Target, a bacterial Trm112 family protein: MRCPVAVRYTDREDPGRLRLVKDSWLVCDDSQYKYPIRDGIPVMLPEEGEKWKDVAEDDLPVPPPPESSS

Starting antibody Fv, numbered sequentially along each chain: VH: EVKLEESGAELVRPGASVTLSCAASGYAFRDGPIHWVKQPPVGGLEWIGTLSAGRGETAYNQNFKGRATLTADKSSSTAYMELRSLTSEDSAVYYCTRSGLGRDSSGSVYAKFYWGQGTSVTVSS VL: DIQMTQSPSSLSASLGGKVTITCQSSQDIIFYLGWYQHKPGKGPRLLIHYIDKLRPDIPSRFSGSGSGRDYSFSISNLEPEDTATYYCLQDESDPLTFGAGTKLELK

Backbone model:
């Protein structure tokens, strides 16, 4: 499982590695994208990663907030 | 500061081949994939193909498959596009463009996109 | 392949005014849609990426919006340097496809 943005824009071997953070987030160090894990399912959508890109790792909420369609 | 320097204008005869170059400066050759785009004298932009040199991958627009070859020289940080069997319909400006990830002064990562100035190719008898 | 249907093909507008250009895609675009400005003799310039994210050096009078298959690009407070051809580009899937372009002229 890889960060989709990092894979798209990085042309090096093995891009877009993800770290598990707070048992609730997958974080990509290449892109700074953070993907919530909701009900045990990683939400690997690039717009979710962009939403949380500039939120510091220590400030990530637990549990991740539900996705809003509003 | 990243810059893409494209090769100079080409005047070639029908049936010949041309090789265009796109030299990167200010970054490592493997920062991101390279795309080639055609701008004919009339009409809009057309994607030719994409080279992901670090992964050894290429993709081509079907209109150019079999006539175009995308390669790279890692030692010179230069990408190349060869076009074969040229006709007058190949007369156009050809761009290289490259994407990558960069950091701003605050350390925030964002996508970067760079375009060359274009290479004019004229195919005439 | 994702086809991009851009309209209108040309526009004339007054300085200080506002224009809106649209692109409709043949398939859903989730994230990877951009808007480019292209002037003769220069390479295309990316104005907006990720549907609505302004590039760092681009004035806020440029904007983008949309979702699904319907996307819009607007320029407000038009200036003389805005005379150019504008393109949408999808980078969601290969092949990359551009809209046909919109030529903007200022009066």

All structures and binding effects here are computed rather than measured, and may be mistaken.

## Candidate 1

The changes are heavy-chain L101Y/R103S and light-chain I30V. In CDR-H3, Leu101 rests against target Tyr9 and Ser31, and Arg103 grazes target Asp29 and Gln32. Light-chain Ile30 brushes target Glu47.

The result is a large predicted loss, and the starting design remains the template. The candidate cannot be placed reliably on the target. Tyrosine may be too bulky for the leucine's site, but the other changes could also be responsible.

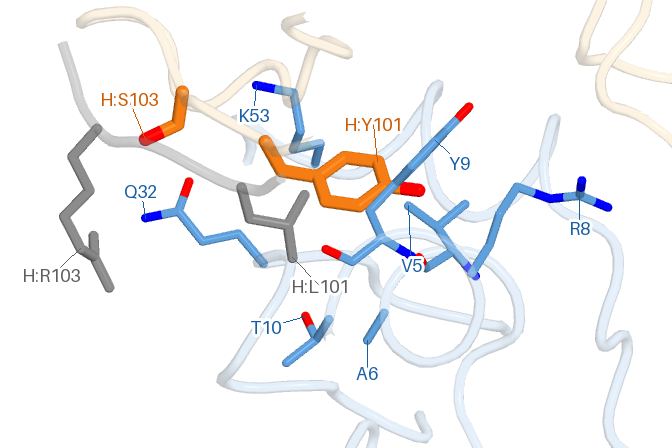
Heavy-chain L101Y/R103S overlaid on the template's pose near target Tyr9, Thr10 and Gln32, with old side chains gray, new ones orange and target residues blue. Only one of the repeated predictions is pictured each time, with dashes for its possible hydrogen bonds; only those that persist from model to model count as bonds in the text.

## Candidate 2

Heavy-chain D31S/G54R/R55N is combined with light-chain Y50I. Heavy-chain Asp31 skims target residues 9 to 11. In CDR-H2, the backbones of Gly54 and Arg55 hydrogen-bond to target Asp11, and Arg55 also bonds to the target Thr10 backbone. Light-chain Tyr50 lies against target Tyr9 and Glu50.

These changes are expected to hurt severely and are dropped. No dependable binding arrangement emerges. Asparagine may be too short to replace the arginine's bond, and isoleucine lacks the tyrosine's broad ring.

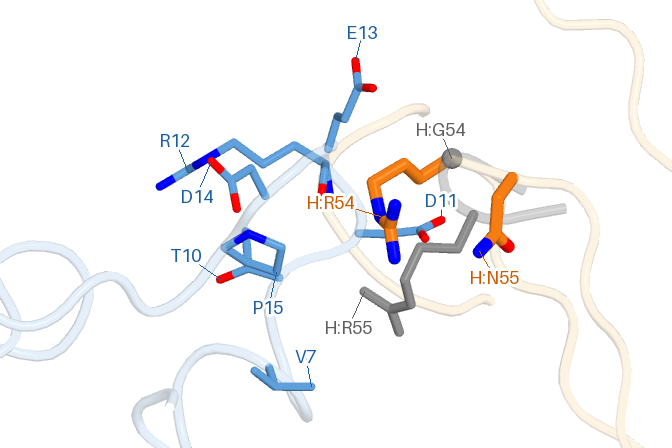
Heavy-chain G54R/R55N overlaid on the template's pose near target Thr10, Asp11 and Arg12.

## Candidate 3

This candidate carries heavy-chain S108T and light-chain F31I. Ser108, in CDR-H3, hydrogen-bonds to target Lys53 and Asp54. Phe31, in CDR-L1, covers target Pro46, Glu47 and Glu50.

It comes out behind in the prediction and is set aside. Its position on the target is uncertain. Threonine retains a hydroxyl but adds a methyl group, while isoleucine removes an aromatic face suited to proline and the carbon stems of glutamates. Either could matter.

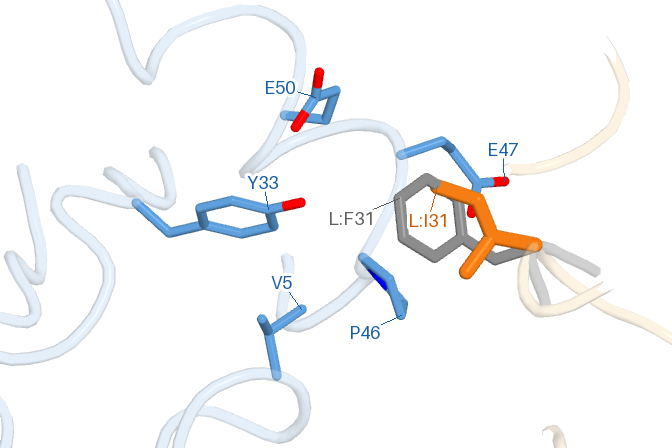
Light-chain F31I near target Pro46, Glu47 and Glu50.

## Candidate 4

Heavy-chain R55S/R103Y accompanies light-chain Y50I. Arg55 bonds to target Thr10 and Asp11, Arg103 lies at the edge of target Asp29 and Gln32, and Tyr50 contacts target Tyr9 and Glu50.

A large loss is predicted, so the template stands. The complex has no trustworthy geometry. As in candidate 2, both heavy-chain Arg55 and light-chain Tyr50 are gone, which suggests that at least one of them is important.

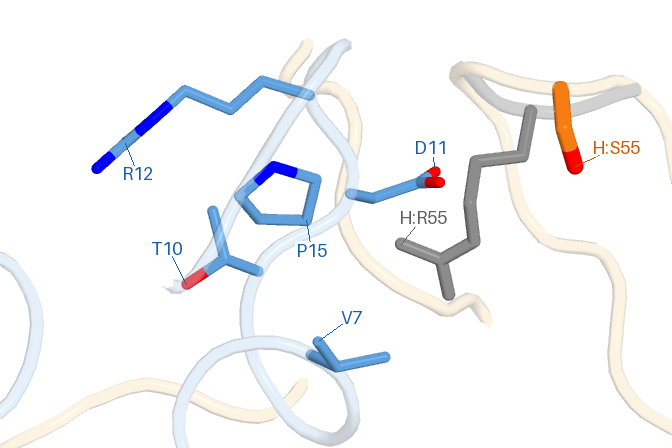
Heavy-chain R55S overlaid on the template's pose near target Thr10, Asp11 and Arg12.

## Candidate 5

The heavy chain receives F29Y/S52A. Phe29, in CDR-H1, has no consistent contact with the target, and Ser52, in CDR-H2, only brushes target Asp11.

The pair gives a large predicted gain and becomes the template. Tyr29 hydrogen-bonds to the backbone of target Asp29 and Asp30, while Ala52 stays marginal. Heavy-chain Arg55 now also lies along target Arg12 and Pro15. The added hydroxyl plausibly anchors CDR-H1 to another target loop, although F29Y is not tested alone.

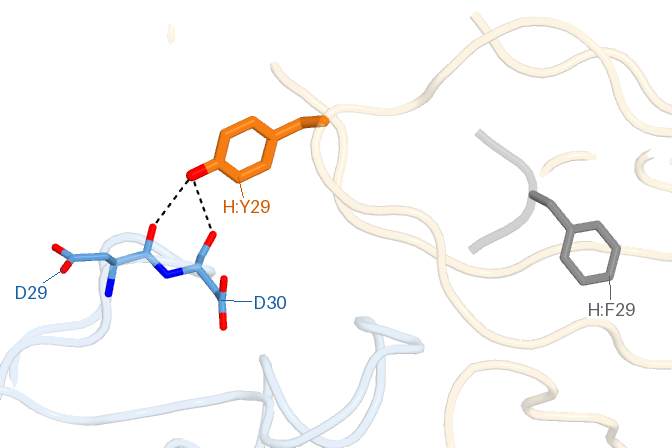
Heavy-chain F29Y near target Asp29 and Asp30, with the earlier binder overlaid on the candidate's pose.

## Candidate 6

Heavy-chain G54N/G102S is joined by light-chain I29N/Y32F. Gly54 bonds to target Asp11 through its backbone, and Tyr32 sits against target Val5, Arg8 and Pro46. Neither Gly102 nor Ile29 has a lasting target contact.

The set is expected to help, and all four changes enter the template. Asn54 keeps the backbone bond, rests against target Asp11 and adds a bond to its backbone. Phe32 meets target Val5, Tyr9 and Pro46, a largely nonpolar patch that may suit a ring without a hydroxyl. Ser102 and Asn29 stay clear of the target.

Light-chain Asp91 gains contact with target Tyr9 and light-chain Asp94 forms a salt bridge with target Arg8, while heavy-chain Gly107 loses its bond to target Gln32. Positions 54 and 32 offer the likeliest explanations, but neither is isolated.

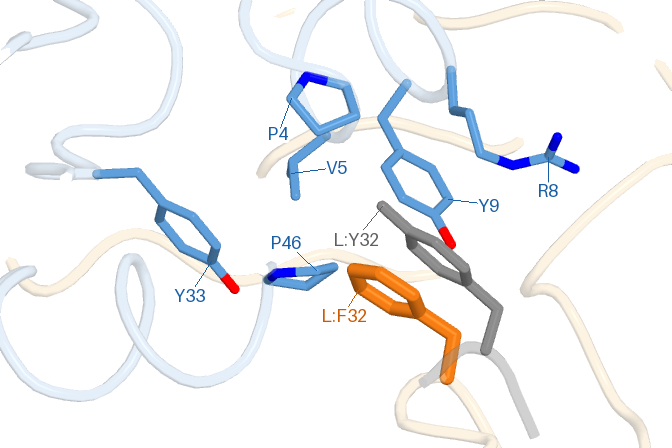
Light-chain Y32F near target Val5, Arg8, Tyr9 and Pro46.

## Candidate 7

The changes are heavy-chain G100M and light-chain Y50N. Gly100 lightly touches target Tyr9, and Tyr50 leans on target Glu50.

This candidate comes out far behind in the prediction and is not kept. Met100 makes no more contact than glycine did, and Asn50 no longer reaches the target consistently. Loss of the ring is a plausible cause, in keeping with the Y50I candidates, though replacing glycine may also strain CDR-H3.

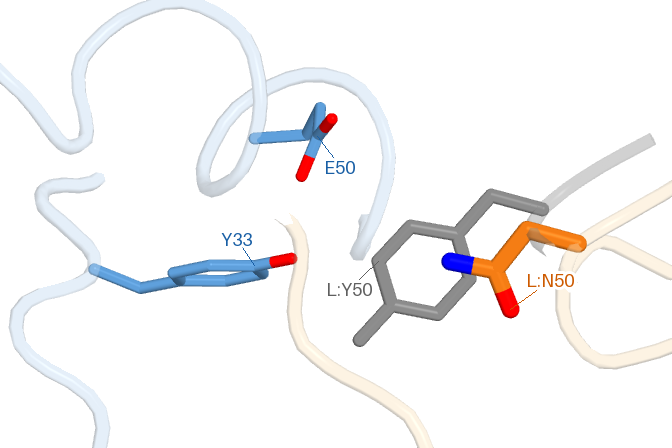
Light-chain Y50N near target Tyr33 and Glu50.

## Candidate 8

Heavy-chain D31A is paired with light-chain I30S/S93Y. Asp31 shares a backbone-to-backbone hydrogen bond with target Asp11. Ile30 has no regular target contact, and Ser93 grazes target Arg8.

The prediction is essentially unchanged, and the template is retained. Ala31 preserves the bond, which needs no particular side chain. Ser30 brushes target Glu47, and Tyr93 finds no partner. Heavy-chain Gly107 regains its bond to target Gln32, light-chain Phe32 trades target Pro46 for Arg8, and light-chain Tyr50 meets target Tyr9, without net benefit.

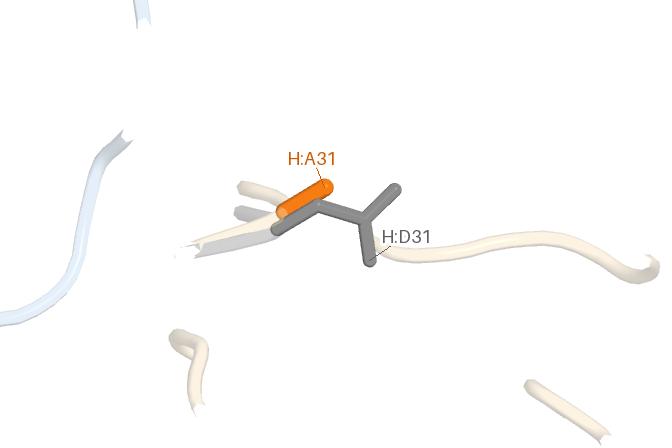
Heavy-chain D31A, with no target residue close enough to be drawn.

## Candidate 9

This candidate combines heavy-chain A52I/G107Y with light-chain S93N/L96F. Ala52 rests against target Asp11, and Gly107 skims target Gln32. Ser93 and Leu96 both lie at the fringe of target Arg8.

The combination is expected to hurt and is discarded. Ile52 still contacts target Asp11, Tyr107 reaches target Asp54 and Ala56, and neither new light-chain residue engages the target. Heavy-chain Asn54 and Arg55 gain contacts, but heavy-chain Tyr29 loses its hydrogen bonds and Arg30 leaves target Thr10. The bulkier residues may shift the binder at the expense of CDR-H1.

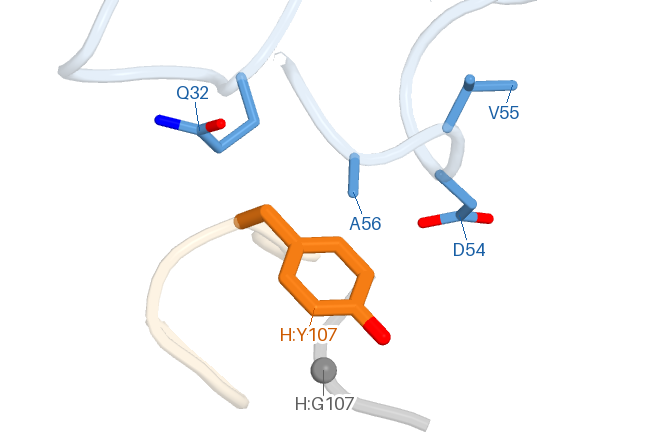
Heavy-chain G107Y near target Gln32, Asp54 and Ala56, with the earlier binder overlaid on the candidate's pose.

## Candidate 10

Only the light chain is altered, by I30S/S93Y. Ile30 makes no steady approach to the target, and Ser93 brushes target Arg8.

The candidate comes out level in the prediction and is not adopted. Ser30 and Tyr93 merely graze target Glu47 and Arg8, respectively. Among other shifts, heavy-chain Gly107 bonds to target Gln32 while heavy-chain Tyr29 loses its bond to target Asp30. Candidate 8 differs only by heavy-chain D31A, so that change appears neutral in this background.

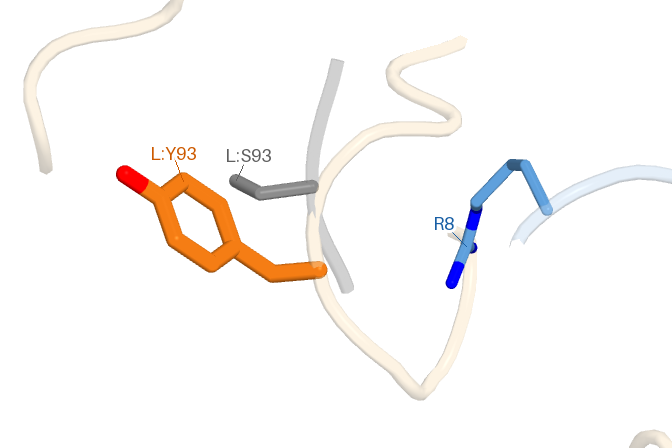
Light-chain S93Y near target Arg8.

## Candidate 11

Heavy-chain R30E/L101I/R103L comes with light-chain D94W. Arg30 contacts target Thr10 and forms a salt bridge with target Asp30, but sits near the like charge of target Arg12. Leu101 lies against target Tyr9 and Ser31, Arg103 grazes target Gln32, and Asp94 pairs with target Arg8.

A loss is predicted, leaving the template in place. Glu30 pairs with target Arg12 but now faces target Asp30, exchanging one repulsion for another. Ile101 keeps only target Ser31, and Leu103 and Trp94 have no stable contacts. Heavy-chain Tyr29 also loses its bond to target Asp30. Thinner coverage of target Tyr9 and the missing Asp94 salt bridge may both contribute.

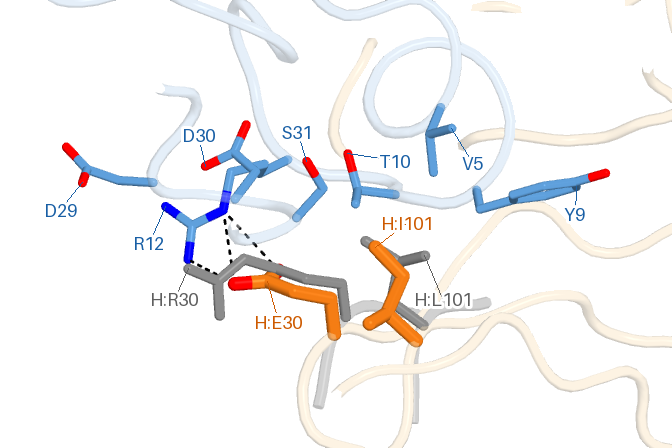
Heavy-chain R30E/L101I near target Tyr9, Arg12, Asp30 and Ser31.

## Candidate 12

The heavy chain takes N54G/L101G/A111Y. Asn54 contacts and hydrogen-bonds to target Asp11. Leu101 and Ala111 both border target Tyr9, with Leu101 also touching target Ser31.

These changes are expected to hurt greatly and are not carried forward. Gly54 retains only its backbone bond, and Gly101 loses contact. Tyr111 spreads across target Val5, Tyr9 and Ser31 and bonds to target Thr10, yet light-chain Asp91 loses its salt bridge with target Arg8 and heavy-chain Tyr29 its bond to target Asp30. The new ring apparently cannot make up for what is removed, and may itself disturb the fit.

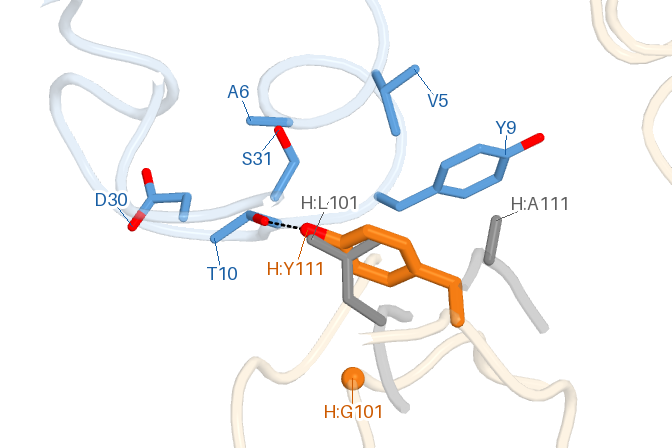
Heavy-chain L101G/A111Y near target Val5, Tyr9, Thr10 and Ser31.

## Candidate 13

Heavy-chain D31A is combined with light-chain I30S/L96W. Asp31 bonds backbone to backbone with target Asp11, Ile30 lacks a consistent target contact, and Leu96, in CDR-L3, skims target Arg8.

This candidate comes out ahead in the prediction and becomes the template. Ala31 keeps the bond, Ser30 brushes target Glu47, and Trp96 has no steady target contact. Light-chain framework residue His49 now hydrogen-bonds to target Tyr9, which light-chain Asp91 releases. Light-chain Phe32 gains contact with target Arg8 as Asp94 loses its salt bridge there, and heavy-chain Gly107 bonds to target Gln32.

Candidate 8 carries S93Y instead of L96W and is otherwise identical, which points toward the tryptophan. Any effect is probably indirect, since its own contacts do not explain the gain.

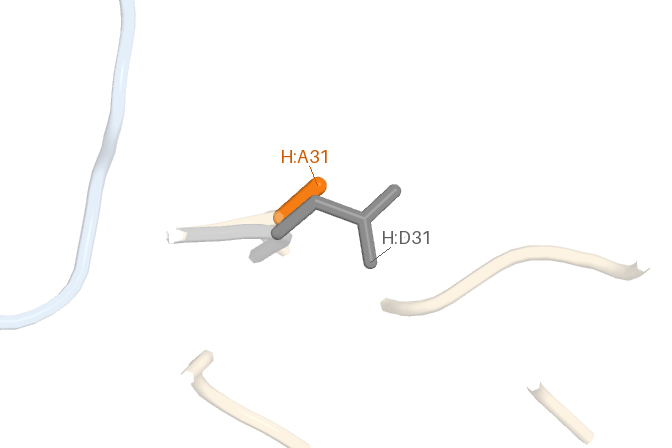
Heavy-chain D31A, shown without target residues because none is close enough.

## Candidate 14

The changes are heavy-chain R30P/R103K and light-chain Y50P. Arg30 touches target Thr10 and pairs with target Asp30, close to target Arg12. Arg103 grazes target Gln32, and Tyr50 rests against target Glu50.

The outcome is a predicted loss, and the template is kept. Pro30 contacts target Arg12 without a salt bridge, Lys103 remains peripheral, and Pro50 loses the target. The heavy-chain Tyr29 hydrogen bonds and the light-chain Asp91 salt bridge also disappear. Besides removing useful side chains, the prolines may distort their loops.

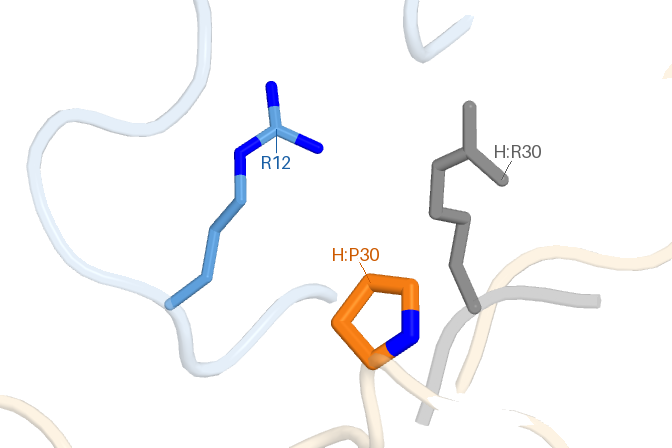
Heavy-chain R30P near target Arg12, with the earlier binder overlaid on the candidate's pose.

## Candidate 15

Heavy-chain G32F/P33S/F113Y is joined by light-chain D91P. Gly32 skims target residues 9 to 11, while Pro33 and Phe113 lie against target Tyr9. Asp91 holds target Arg8 through a backbone hydrogen bond and a salt bridge.

The candidate falls far behind in the prediction and is dropped. Tyr113 adds a hydrogen bond to target Tyr9, but Ser33 leaves that ring and Phe32 only brushes target Asp11. Pro91 keeps the backbone bond without the charge pair. Heavy-chain Tyr29 loses its bonds, and Arg30 its contact with target Thr10. A displaced CDR-H1 and the lost salt bridge are likely contributors.

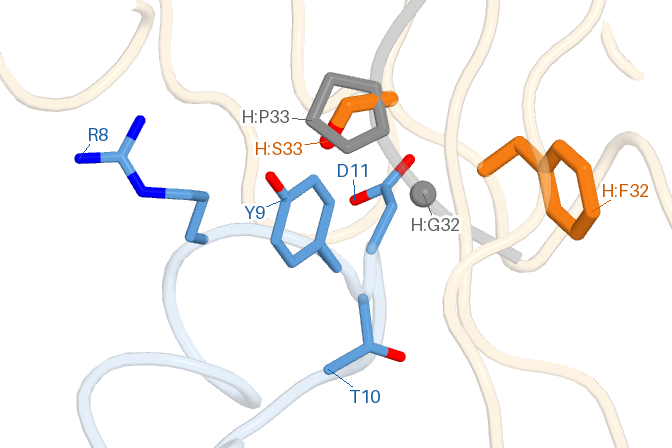
Heavy-chain G32F/P33S near target Arg8, Tyr9, Thr10 and Asp11.

## Overall design and target preferences

Candidate 13 is the best overall, with a confidently modelled interface and a large predicted gain over the start. It carries heavy-chain F29Y/D31A/S52A/G54N/G102S and light-chain I29N/I30S/Y32F/L96W.

Final sequence: VH: EVKLEESGAELVRPGASVTLSCAASGYAYRAGPIHWVKQPPVGGLEWIGTLAANRGETAYNQNFKGRATLTADKSSSTAYMELRSLTSEDSAVYYCTRSGLSRDSSGSVYAKFYWGQGTSVTVSS VL: DIQMTQSPSSLSASLGGKVTITCQSSQDNSFFLGWYQHKPGKGPRLLIHYIDKLRPDIPSRFSGSGSGRDYSFSISNLEPEDTATYYCLQDESDPWTFGAGTKLELK

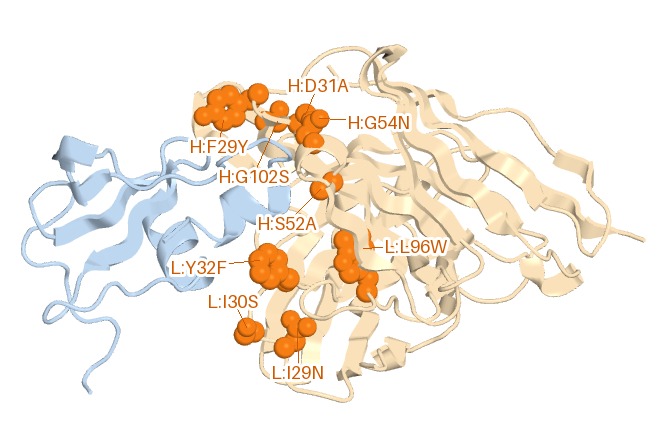
The final complex, with the target pale blue, the binder pale orange and side chains that differ from the start as orange spheres.

The predictions favor a close, largely nonpolar enclosure for target Tyr9, formed by heavy-chain Pro33, Ser99, Leu101, Ala111 and Phe113 with light-chain Phe32 and His49. They favor an acidic partner for target Arg8 at light-chain 91, and aromatic rings at light-chain 31, 32 and 50 against the surface bearing target Pro46, Glu47 and Glu50. Tryptophan at light-chain 96 may help indirectly.

The target's loops call for hydrogen bonds. Target Asp11 is held by the backbones of heavy-chain 31 and 53 to 55, with a small residue at 52, asparagine at 54 and arginine at 55. Target Asp29 and Asp30 suit a tyrosine at heavy-chain 29 beside an arginine at 30. Heavy-chain Gly107, Ser108 and Val109 secure target Gln32, Lys53 and Asp54.

Because the changes come in groups, individual preferences remain inferences. The predictions argue against replacing heavy-chain Arg55 or Leu101 or light-chain Tyr50, and against removing the light-chain Asp91 charge. They also disfavor bulky residues at heavy-chain 32, 100, 107 and 111, where added size, even when it brings new contacts, accompanies a predicted loss.